# A nanobody against a mycobacterial helix-turn-helix protein

An arginine in a short loop of the target marks this site, its charged side chain lying among hydrophobic residues from the adjoining helices. The target is a helix-turn-helix domain-containing protein from Mycobacteriaceae, and the binder is a 121-residue nanobody. Every structure and binding outcome described here is a computational prediction, not a measurement.

Target sequence: MTTPQRALLSIPEAIAELRISRTQLYRMRAQGRIRVLRLGHRVLVPYREIQRLIDEALAGTPSEAHGG

Starting nanobody: QVQLVETGGGSVQAGDSLTLSCAASERISSFILLGWYRQVPGKEREPVAALFVASGGTNYADSVEGRFTISRDNAKNTMYLRMSSLKPEDTAVYYCAAVRVEPSGRASAYWGQGTQVTVSS

The two are predicted to dock like this:
């Protein structure tokens, strides 16, 4: 099992990980769906933001064993 | 719409092996996460295994680590859960799941309908 070794991703790394375009990433940032960090002049995406997006998506679809 | 279909569930004896399959209606390489979850009636659904598509990294619940393996075959649009050394405690309905970022920017989860696994001592 590989533990993530990078806590922060560059913009190109984040768009590859999320399988989206650069334009889509900036749209998501503008919508408040993903937060970024600024370290000096660099803009970075915390890897935990990707994990949060995944967790929120899964939690929004509760157990599919619906009784009604 | 994305559809996920599980197969391979059934009844086995403790110590046996079983492989679950989950076929997707779209390319599984378009997702950011593939996973398996299970639920015992009256209890919360719990994660079993996850595969992060870009890195290929995997993650397992402590109770199944060393016994279960998640994998995928992109050509067949299918993910798998290979379960070995099965125990009665593994009895549950198993669900496959997949997550992707939609054009809207929202992350969506897709779920299969579940397949029963029953392990008798």
């Amino acid at each position: 099992m590989t533990t993530p070794q990078r806590a922060l991703l560059s913009i190109p790394e984040a768009i590859a990980e999320l399988r989206i375009s650069r334009t889509q990433l900036y749209r998501m940032r503008a919508q408040g769906r993903i937060r970024v960090l600024r370290l000096g002049h660099r803009v970075l995406v915390p890897y935990r933001e990707i994990q949060r997006l995944i967790d929120e998506a899964l939690a929004g679809t509760p157990s599919e064993a619906h009784g009604g | 719409q994305v559809q996920l279909v599980e197969t391979g569930g059934g009844s086995v004896q403790a110590g046996d092996s079983l492989t679950l399959s989950c076929a997707a209606s779209e390319r599984i390489s378009s997702f950011i996460l593939l996973g398996w979850y299970r639920q015992v009636p009256g209890k919360e659904r719990e994660p079993v295994a996850a595969l992060f598509v870009a890195s290929g990294g995997t993650n397992y619940a402590d109770s199944v680590e060393g016994r279960f393996t998640i994998s995928r075959d992109n050509a067949k649009n299918t993910m798998y859960l290979r379960m070995s050394s099965l125990k009665p405690e593994d009895t549950a309905v198993y669900y496959c799941a997949a997550v992707r970022v939609e054009p809207s920017g929202r992350a969506s989860a897709y779920w299969g309908q579940g397949t029963q696994v029953t392990v008798s001592s």

Residues are numbered sequentially along each chain, without an antibody numbering scheme. At the outset, the binder's CDR1 loop meets that arginine, target R19, together with L18 and I54, while CDR2 lies against target E17, I54 and the N-terminus. CDR3 stretches from target Q24–R33 to L53–L58, and framework residues also cover target L58. Each step mutates the reference, meaning the best design so far, and is judged against it.

## CDR1, between target R19 and L58

Step 1 introduces L33Y in CDR1, and the variant's predicted affinity comes out ahead of the reference. The leucine packs against target I54, whereas the tyrosine reaches both I54 and L58. Binder V99 also gains contact with target A57, although binder E102 loses a backbone hydrogen bond to target Q24. The broader ring plausibly covers more of this hydrophobic helix face. L33Y is carried forward.

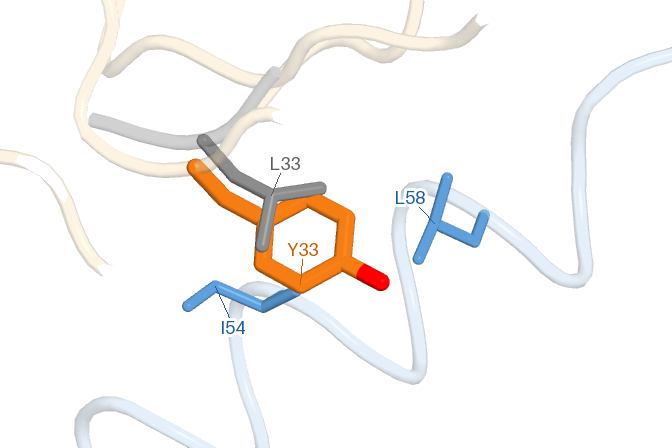
L33Y beside target I54 and L58, with the old side chain in gray, the new one in orange and target residues in blue. Dashes in these pictures mark polar contacts in a single prediction; only those that persist from model to model count as bonds in the text.

In step 2, with S29N in CDR1 and S108T in CDR3 installed, the nanobody is expected to be an equivalent binder. Position 29 hydrogen-bonds to target R19 through its backbone, which asparagine does just as serine does. Threonine at 108, like serine, only grazes target A57. The bond from binder E102 to target Q24 returns without evident benefit, and neither mutation is kept.

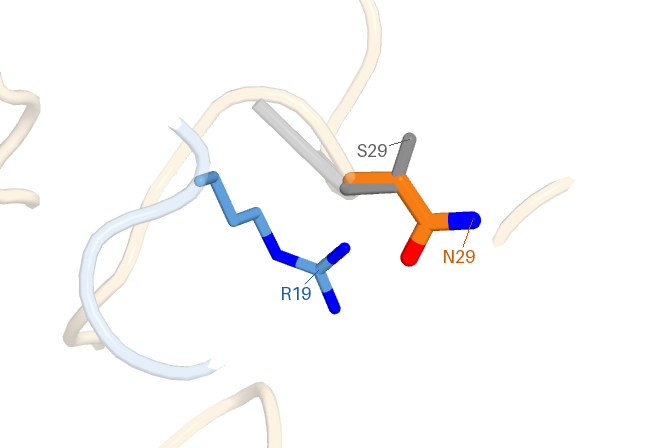
S29N beside target R19.

## CDR3 and CDR2, along the target helices

For step 3, the model predicts that S108R leaves the interface about as strong as before. Despite its length and charge, the arginine makes no more than the serine's marginal contact with target A57, suggesting that this side chain points largely into solvent. Binder N59 loses its contacts with target M1 and T2 at no apparent cost. The reference stands.

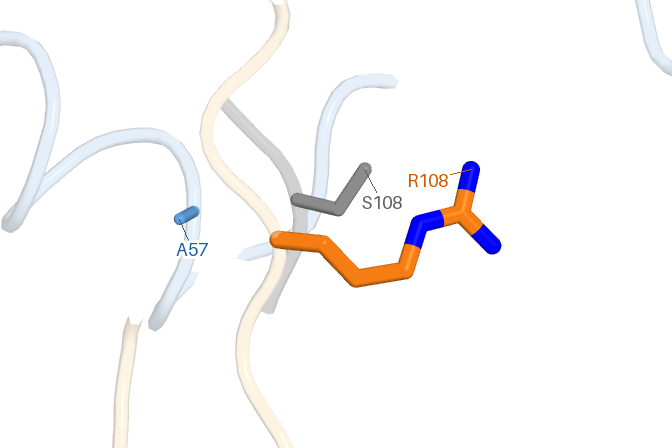
S108R beside target A57.

Carrying G105Y in CDR3, the modelled complex of step 4 appears less stable than the reference. Glycine only skims target M28, Q31 and R33, while tyrosine packs against Q24, R27, M28 and Q31 and hydrogen-bonds to R27. Binder S55 gains a hydrogen bond to target Q5 as well. These added contacts do not explain the decline, though a large, rigid ring may be awkward to accommodate here. The mutation is dropped.

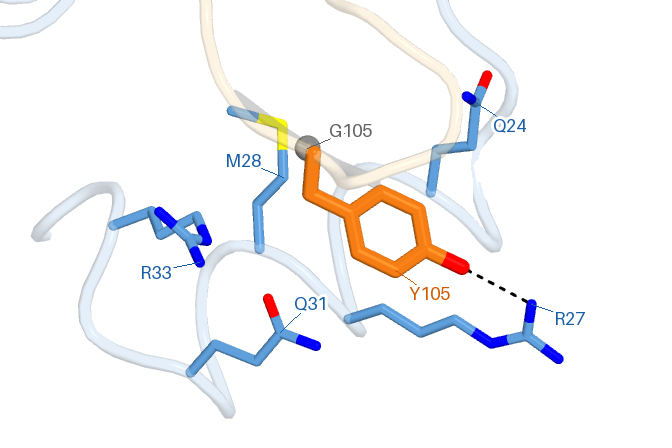
G105Y with target Q24, R27, M28, Q31 and R33.

In step 5, S108G makes for an unchanged binder in the prediction. Glycine stays at the fringe of target A57, and binder N59 loses its hydrogen bond to the backbone of target T2. Removing the side chain at 108 matters as little as enlarging it, so serine remains.

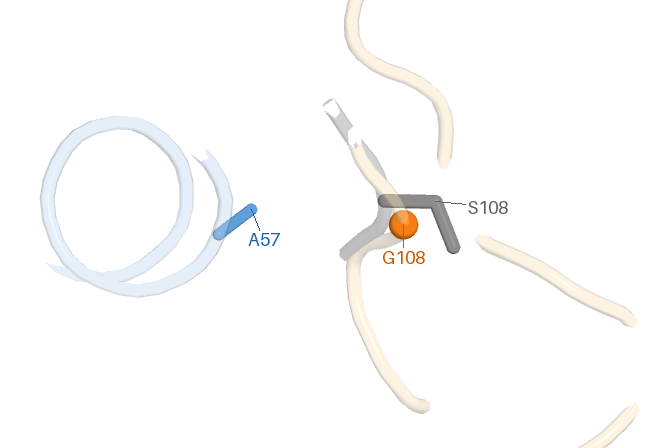
S108G beside target A57.

Once A54G is in CDR2, in step 6, the computed affinity is essentially unchanged. The alanine methyl rests on target E17, whereas glycine merely brushes A16 and E17, and the bond from binder N59 to target T2 again disappears. Both contacts seem to contribute little. The reference keeps alanine.

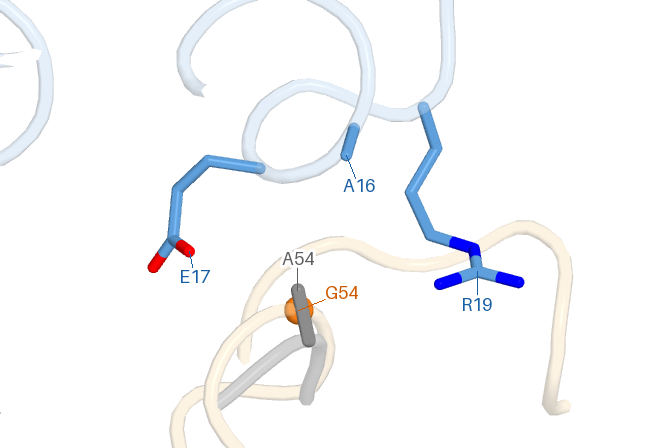
A54G near target A16, E17 and R19.

Step 7 pairs S55D in CDR2 with R106K in CDR3, and the predicted affinity comes out behind the reference. Serine 55 has only slight contact with target E17; aspartate forms a salt bridge with target R6 but brings a negative charge close to E17. Lysine at 106 barely reaches target R33, easing the arginine's like-charge encounter. Binder E102 regains its bond to target Q24, while binder N59 loses its bond to T2. Repulsion from E17 may outweigh the salt bridge, but the mutations are not separated, and both are discarded.

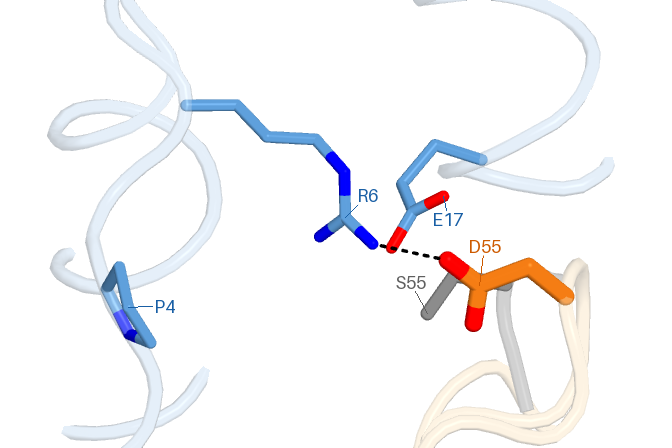
S55D with target P4, R6 and E17.

With G105M installed in step 8, the nanobody is predicted to be an equivalent binder. Methionine spreads over target Q24, R27, M28 and Q31, a surface that glycine leaves mostly uncovered. Any benefit of burial may be offset by the cost of ordering a long, flexible side chain. The reference is unchanged.

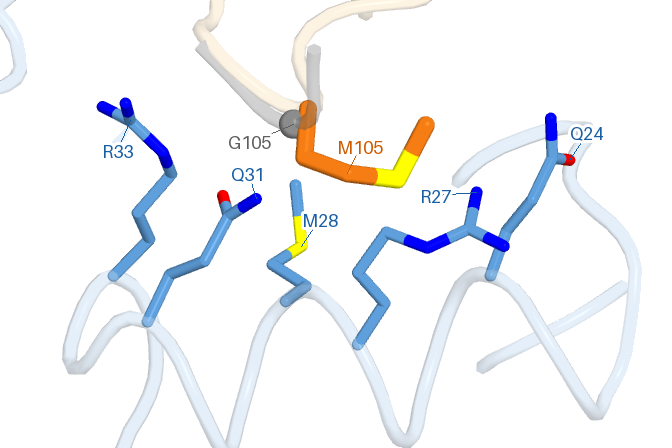
G105M with target Q24, R27, M28, Q31 and R33.

In step 9, the model indicates that G105L strengthens the interface. Where glycine offers almost nothing, leucine packs against target Q24, R27 and M28, without the Q31 contact made by tyrosine and methionine. Binder N59 lets go of target M1 and T2. A compact, branched hydrocarbon probably suits M28 and the aliphatic stems of its polar neighbours, so fit seems to matter more than the extent of contact. G105L joins L33Y in the reference.

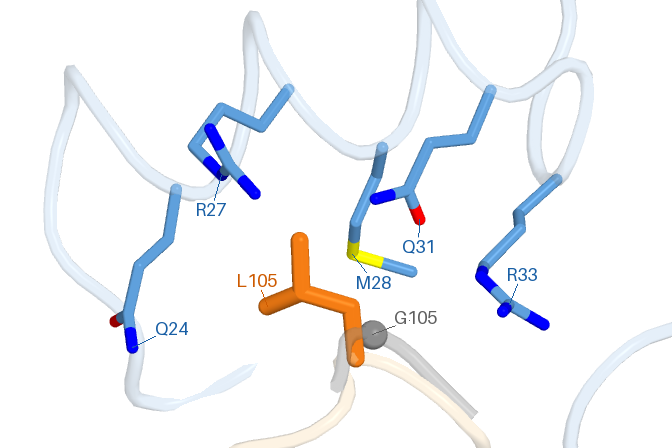
G105L with target Q24, R27, M28, Q31 and R33.

## The R19 loop, the A57 face and the interface rim

Carrying S29W and S55N, the step 10 complex appears as stable as the reference in the model. Tryptophan at 29 preserves the backbone hydrogen bond to target R19 and adds no packing. Asparagine at 55 turns the serine's slight contact with target E17 into a hydrogen bond, perhaps worth little where water can compete. This neutral amide is tolerated, consistent with charge being a liability in step 7, but neither mutation is retained.

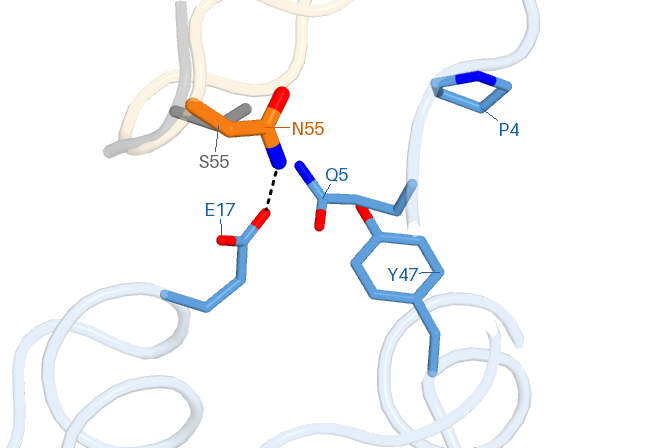
S55N with target P4, Q5, E17 and Y47.

In step 11, A109K in CDR3 makes for a far worse predicted binder. The alanine sits against target A57 and L58, whereas the lysine variant yields no reliable docked arrangement from which to read contacts. A long, charged side chain probably cannot fit where a methyl group meets a hydrophobic helix, in sharp contrast to neighbouring position 108. Alanine stays.

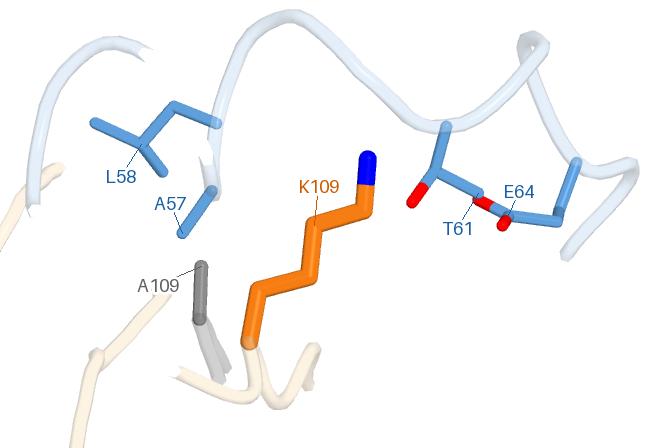
A109K near target A57, L58, T61 and E64.

Once S30D is in CDR1, in step 12, the expected affinity is about the same. Aspartate, like serine, remains at the edge of target R19 and forms no salt bridge. An opposite charge nearby seems insufficient without the geometry for pairing, and the mutation is set aside.

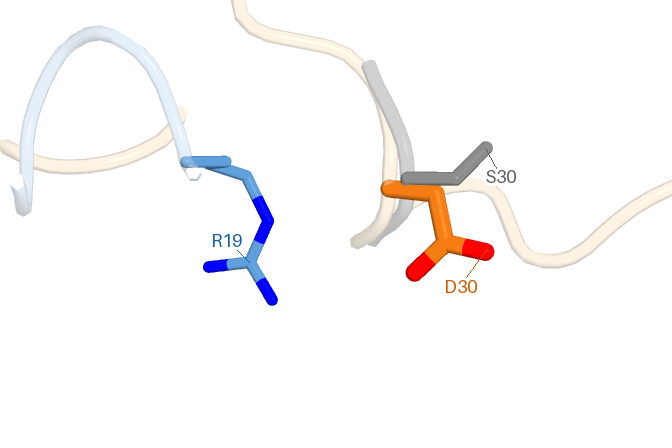
S30D beside target R19.

Step 13 combines I32P in CDR1 with A107S in CDR3, and the computed affinity comes out far behind the reference. Proline keeps the isoleucine's contacts with target L18 and R19 but loses I54. Serine gives up the alanine's packing on target L53 and only grazes R33 and A57. Elsewhere, binder Y37 gains target L58, and binder F52 and S55 replace A54 at target E17. Proline may distort CDR1, or a hydroxyl may suit the L53 surface poorly; the pair does not distinguish these causes. Neither is kept.

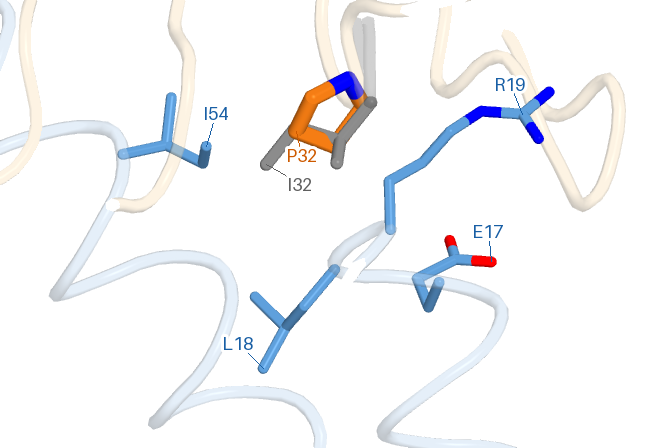
I32P with target E17, L18, R19 and I54.

With T58N installed in CDR2, the step 14 nanobody is modelled as an equivalent binder. The threonine's faint contact with target T2 gives way to no persistent contact, placing this position at the interface margin. The reference keeps threonine.

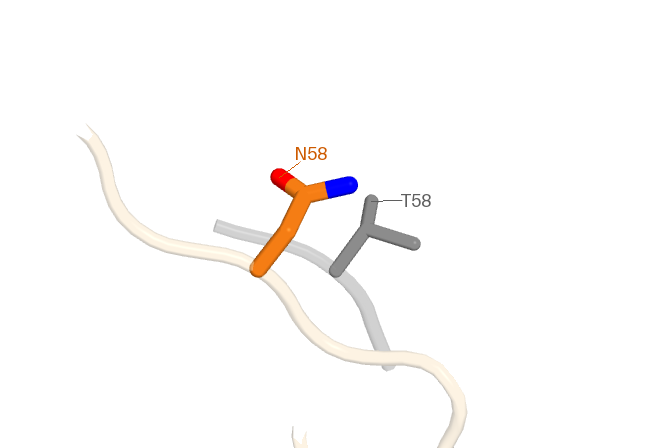
T58N, with no target residue close enough to be drawn.

## The L18 and M28 patches and the CDR2 edge

For step 15, the model predicts that S29N with I32G leaves the strength of the interface intact. The backbone bond from position 29 to target R19 persists, but glycine abandons the isoleucine's packing on target L18, R19 and I54. Binder F52 gains target E17 and I50, and binder Y37 gains L58, possibly compensating, although binder A54 and V99 lose target E17 and A57, respectively. Losing the I54 contact at position 32 is therefore unlikely to explain step 13 on its own. The reference stands.

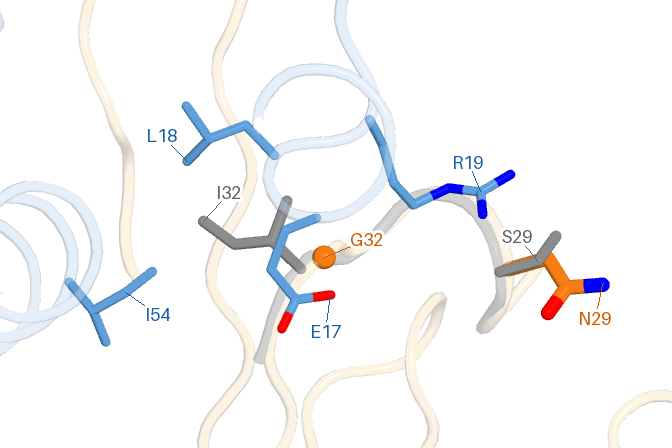
I32G and S29N near target E17, L18, R19 and I54.

Carrying S30V and L105H, the predicted complex of step 16 appears far less stable than the reference. Valine, like serine, hardly engages target R19, and histidine meets the same target Q24, R27 and M28 as leucine. The binder shifts on the target, however, and its N59 regains target M1. The local contacts do not explain the loss. A polar ring at 105 is a reasonable suspect given the tyrosine result, but S30V cannot be excluded, and both are dropped.

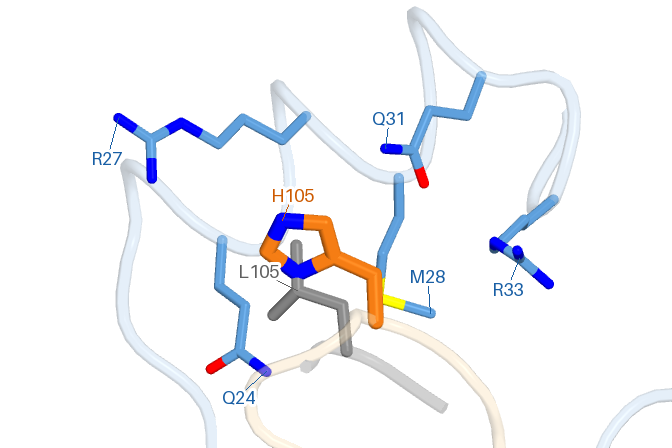
L105H with target Q24, R27, M28, Q31 and R33.

In step 17, F31I and I32F in CDR1 together make for a better predicted binder. Position 31 goes from slight contact with target R19 to a backbone hydrogen bond, while position 29 loses its own. Phenylalanine at 32 covers target L18, R19 and I54, as isoleucine does. The binder repositions: its Y37 takes up target L58 as Y33 releases it, its V53 packs on R19, and its S55 backbone bonds to E17 as A54 withdraws. The aromatic ring may seat the loop more snugly, but credit belongs to the pair, and both are carried forward.

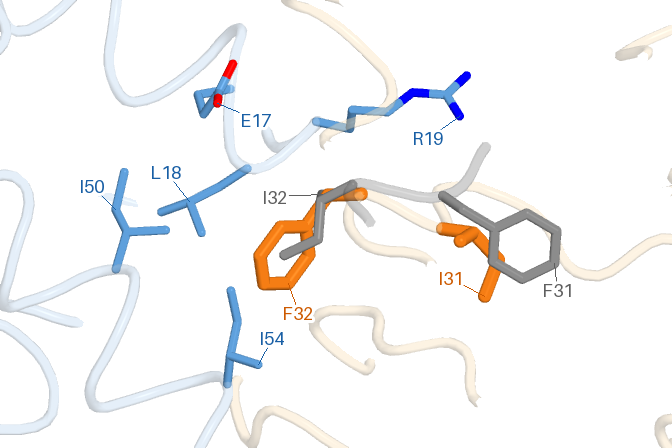
I32F and F31I near target E17, L18, R19, I50 and I54.

Once A54V is in the sequence, in step 18, the predicted affinity is about unchanged. Valine packs against target A16, E17 and R19, which alanine now only skims, but binder V53 loses its contact with R19. One contact apparently substitutes for another, and alanine remains.

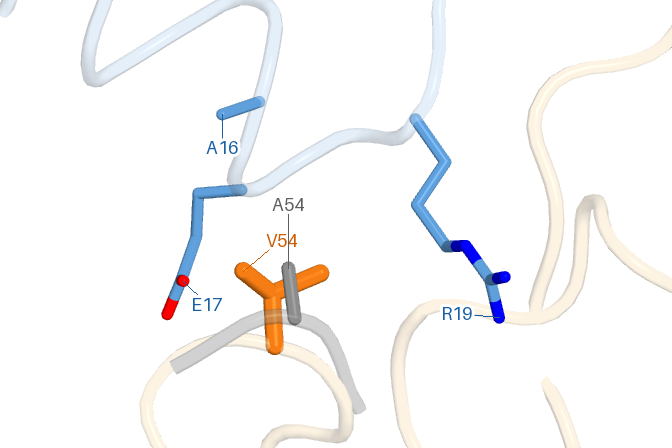
A54V with target A16, E17 and R19.

Step 19 introduces T58V, and the computed affinity comes out even with the reference. Threonine has no lasting target contact in this arrangement, and valine just brushes target T2 and T3. Replacing the hydroxyl with a methyl probably buries too little to matter, so the mutation is not kept.

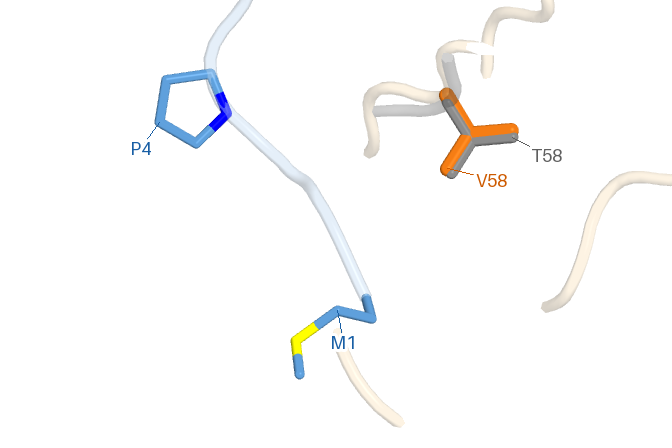
T58V near target M1 and P4.

## The complete interface

The best design is that of step 17, carrying F31I, I32F, L33Y and G105L. It is predicted to bind far better than the starting nanobody, with a confidently modelled interface.

Final nanobody: QVQLVETGGGSVQAGDSLTLSCAASERISSIFYLGWYRQVPGKEREPVAALFVASGGTNYADSVEGRFTISRDNAKNTMYLRMSSLKPEDTAVYYCAAVRVEPSLRASAYWGQGTQVTVSS

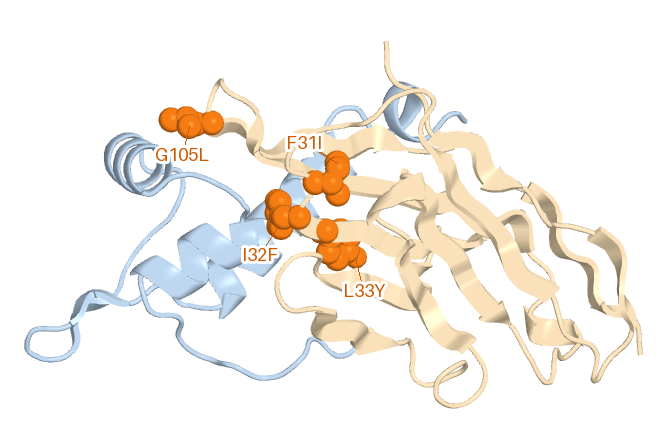
The whole final complex, with the target in pale blue, the binder in pale orange and side chains that differ from the start as orange spheres.

The predictions favor broad hydrophobic coverage of target L18, I54 and L58. Aromatic binder residues supply much of it: F32, introduced alongside I31, with Y33 and F52 around I54, and Y37 and W111 on L58. Target R19 is held by packing and a CDR1 backbone hydrogen bond, with no need for an acidic partner.

In CDR3, the models favor compact aliphatic side chains: binder V99 and A109 against target A57 and L58, A107 against L53, V101 against I20 and M28, and L105 across Q24, R27 and M28. Binder positions 29, 54, 58 and 108 tolerate the substitutions tried but offer no predicted gain.

The predictions argue against lysine at binder position 109 and tyrosine at 105. With less certainty, since each arises in a pair, they also disfavor histidine at 105, aspartate at 55 beside target E17, and proline at 32 combined with serine at 107. Overall, they favor well-fitted nonpolar side chains on the target's helices over additional polar bonds at the rim.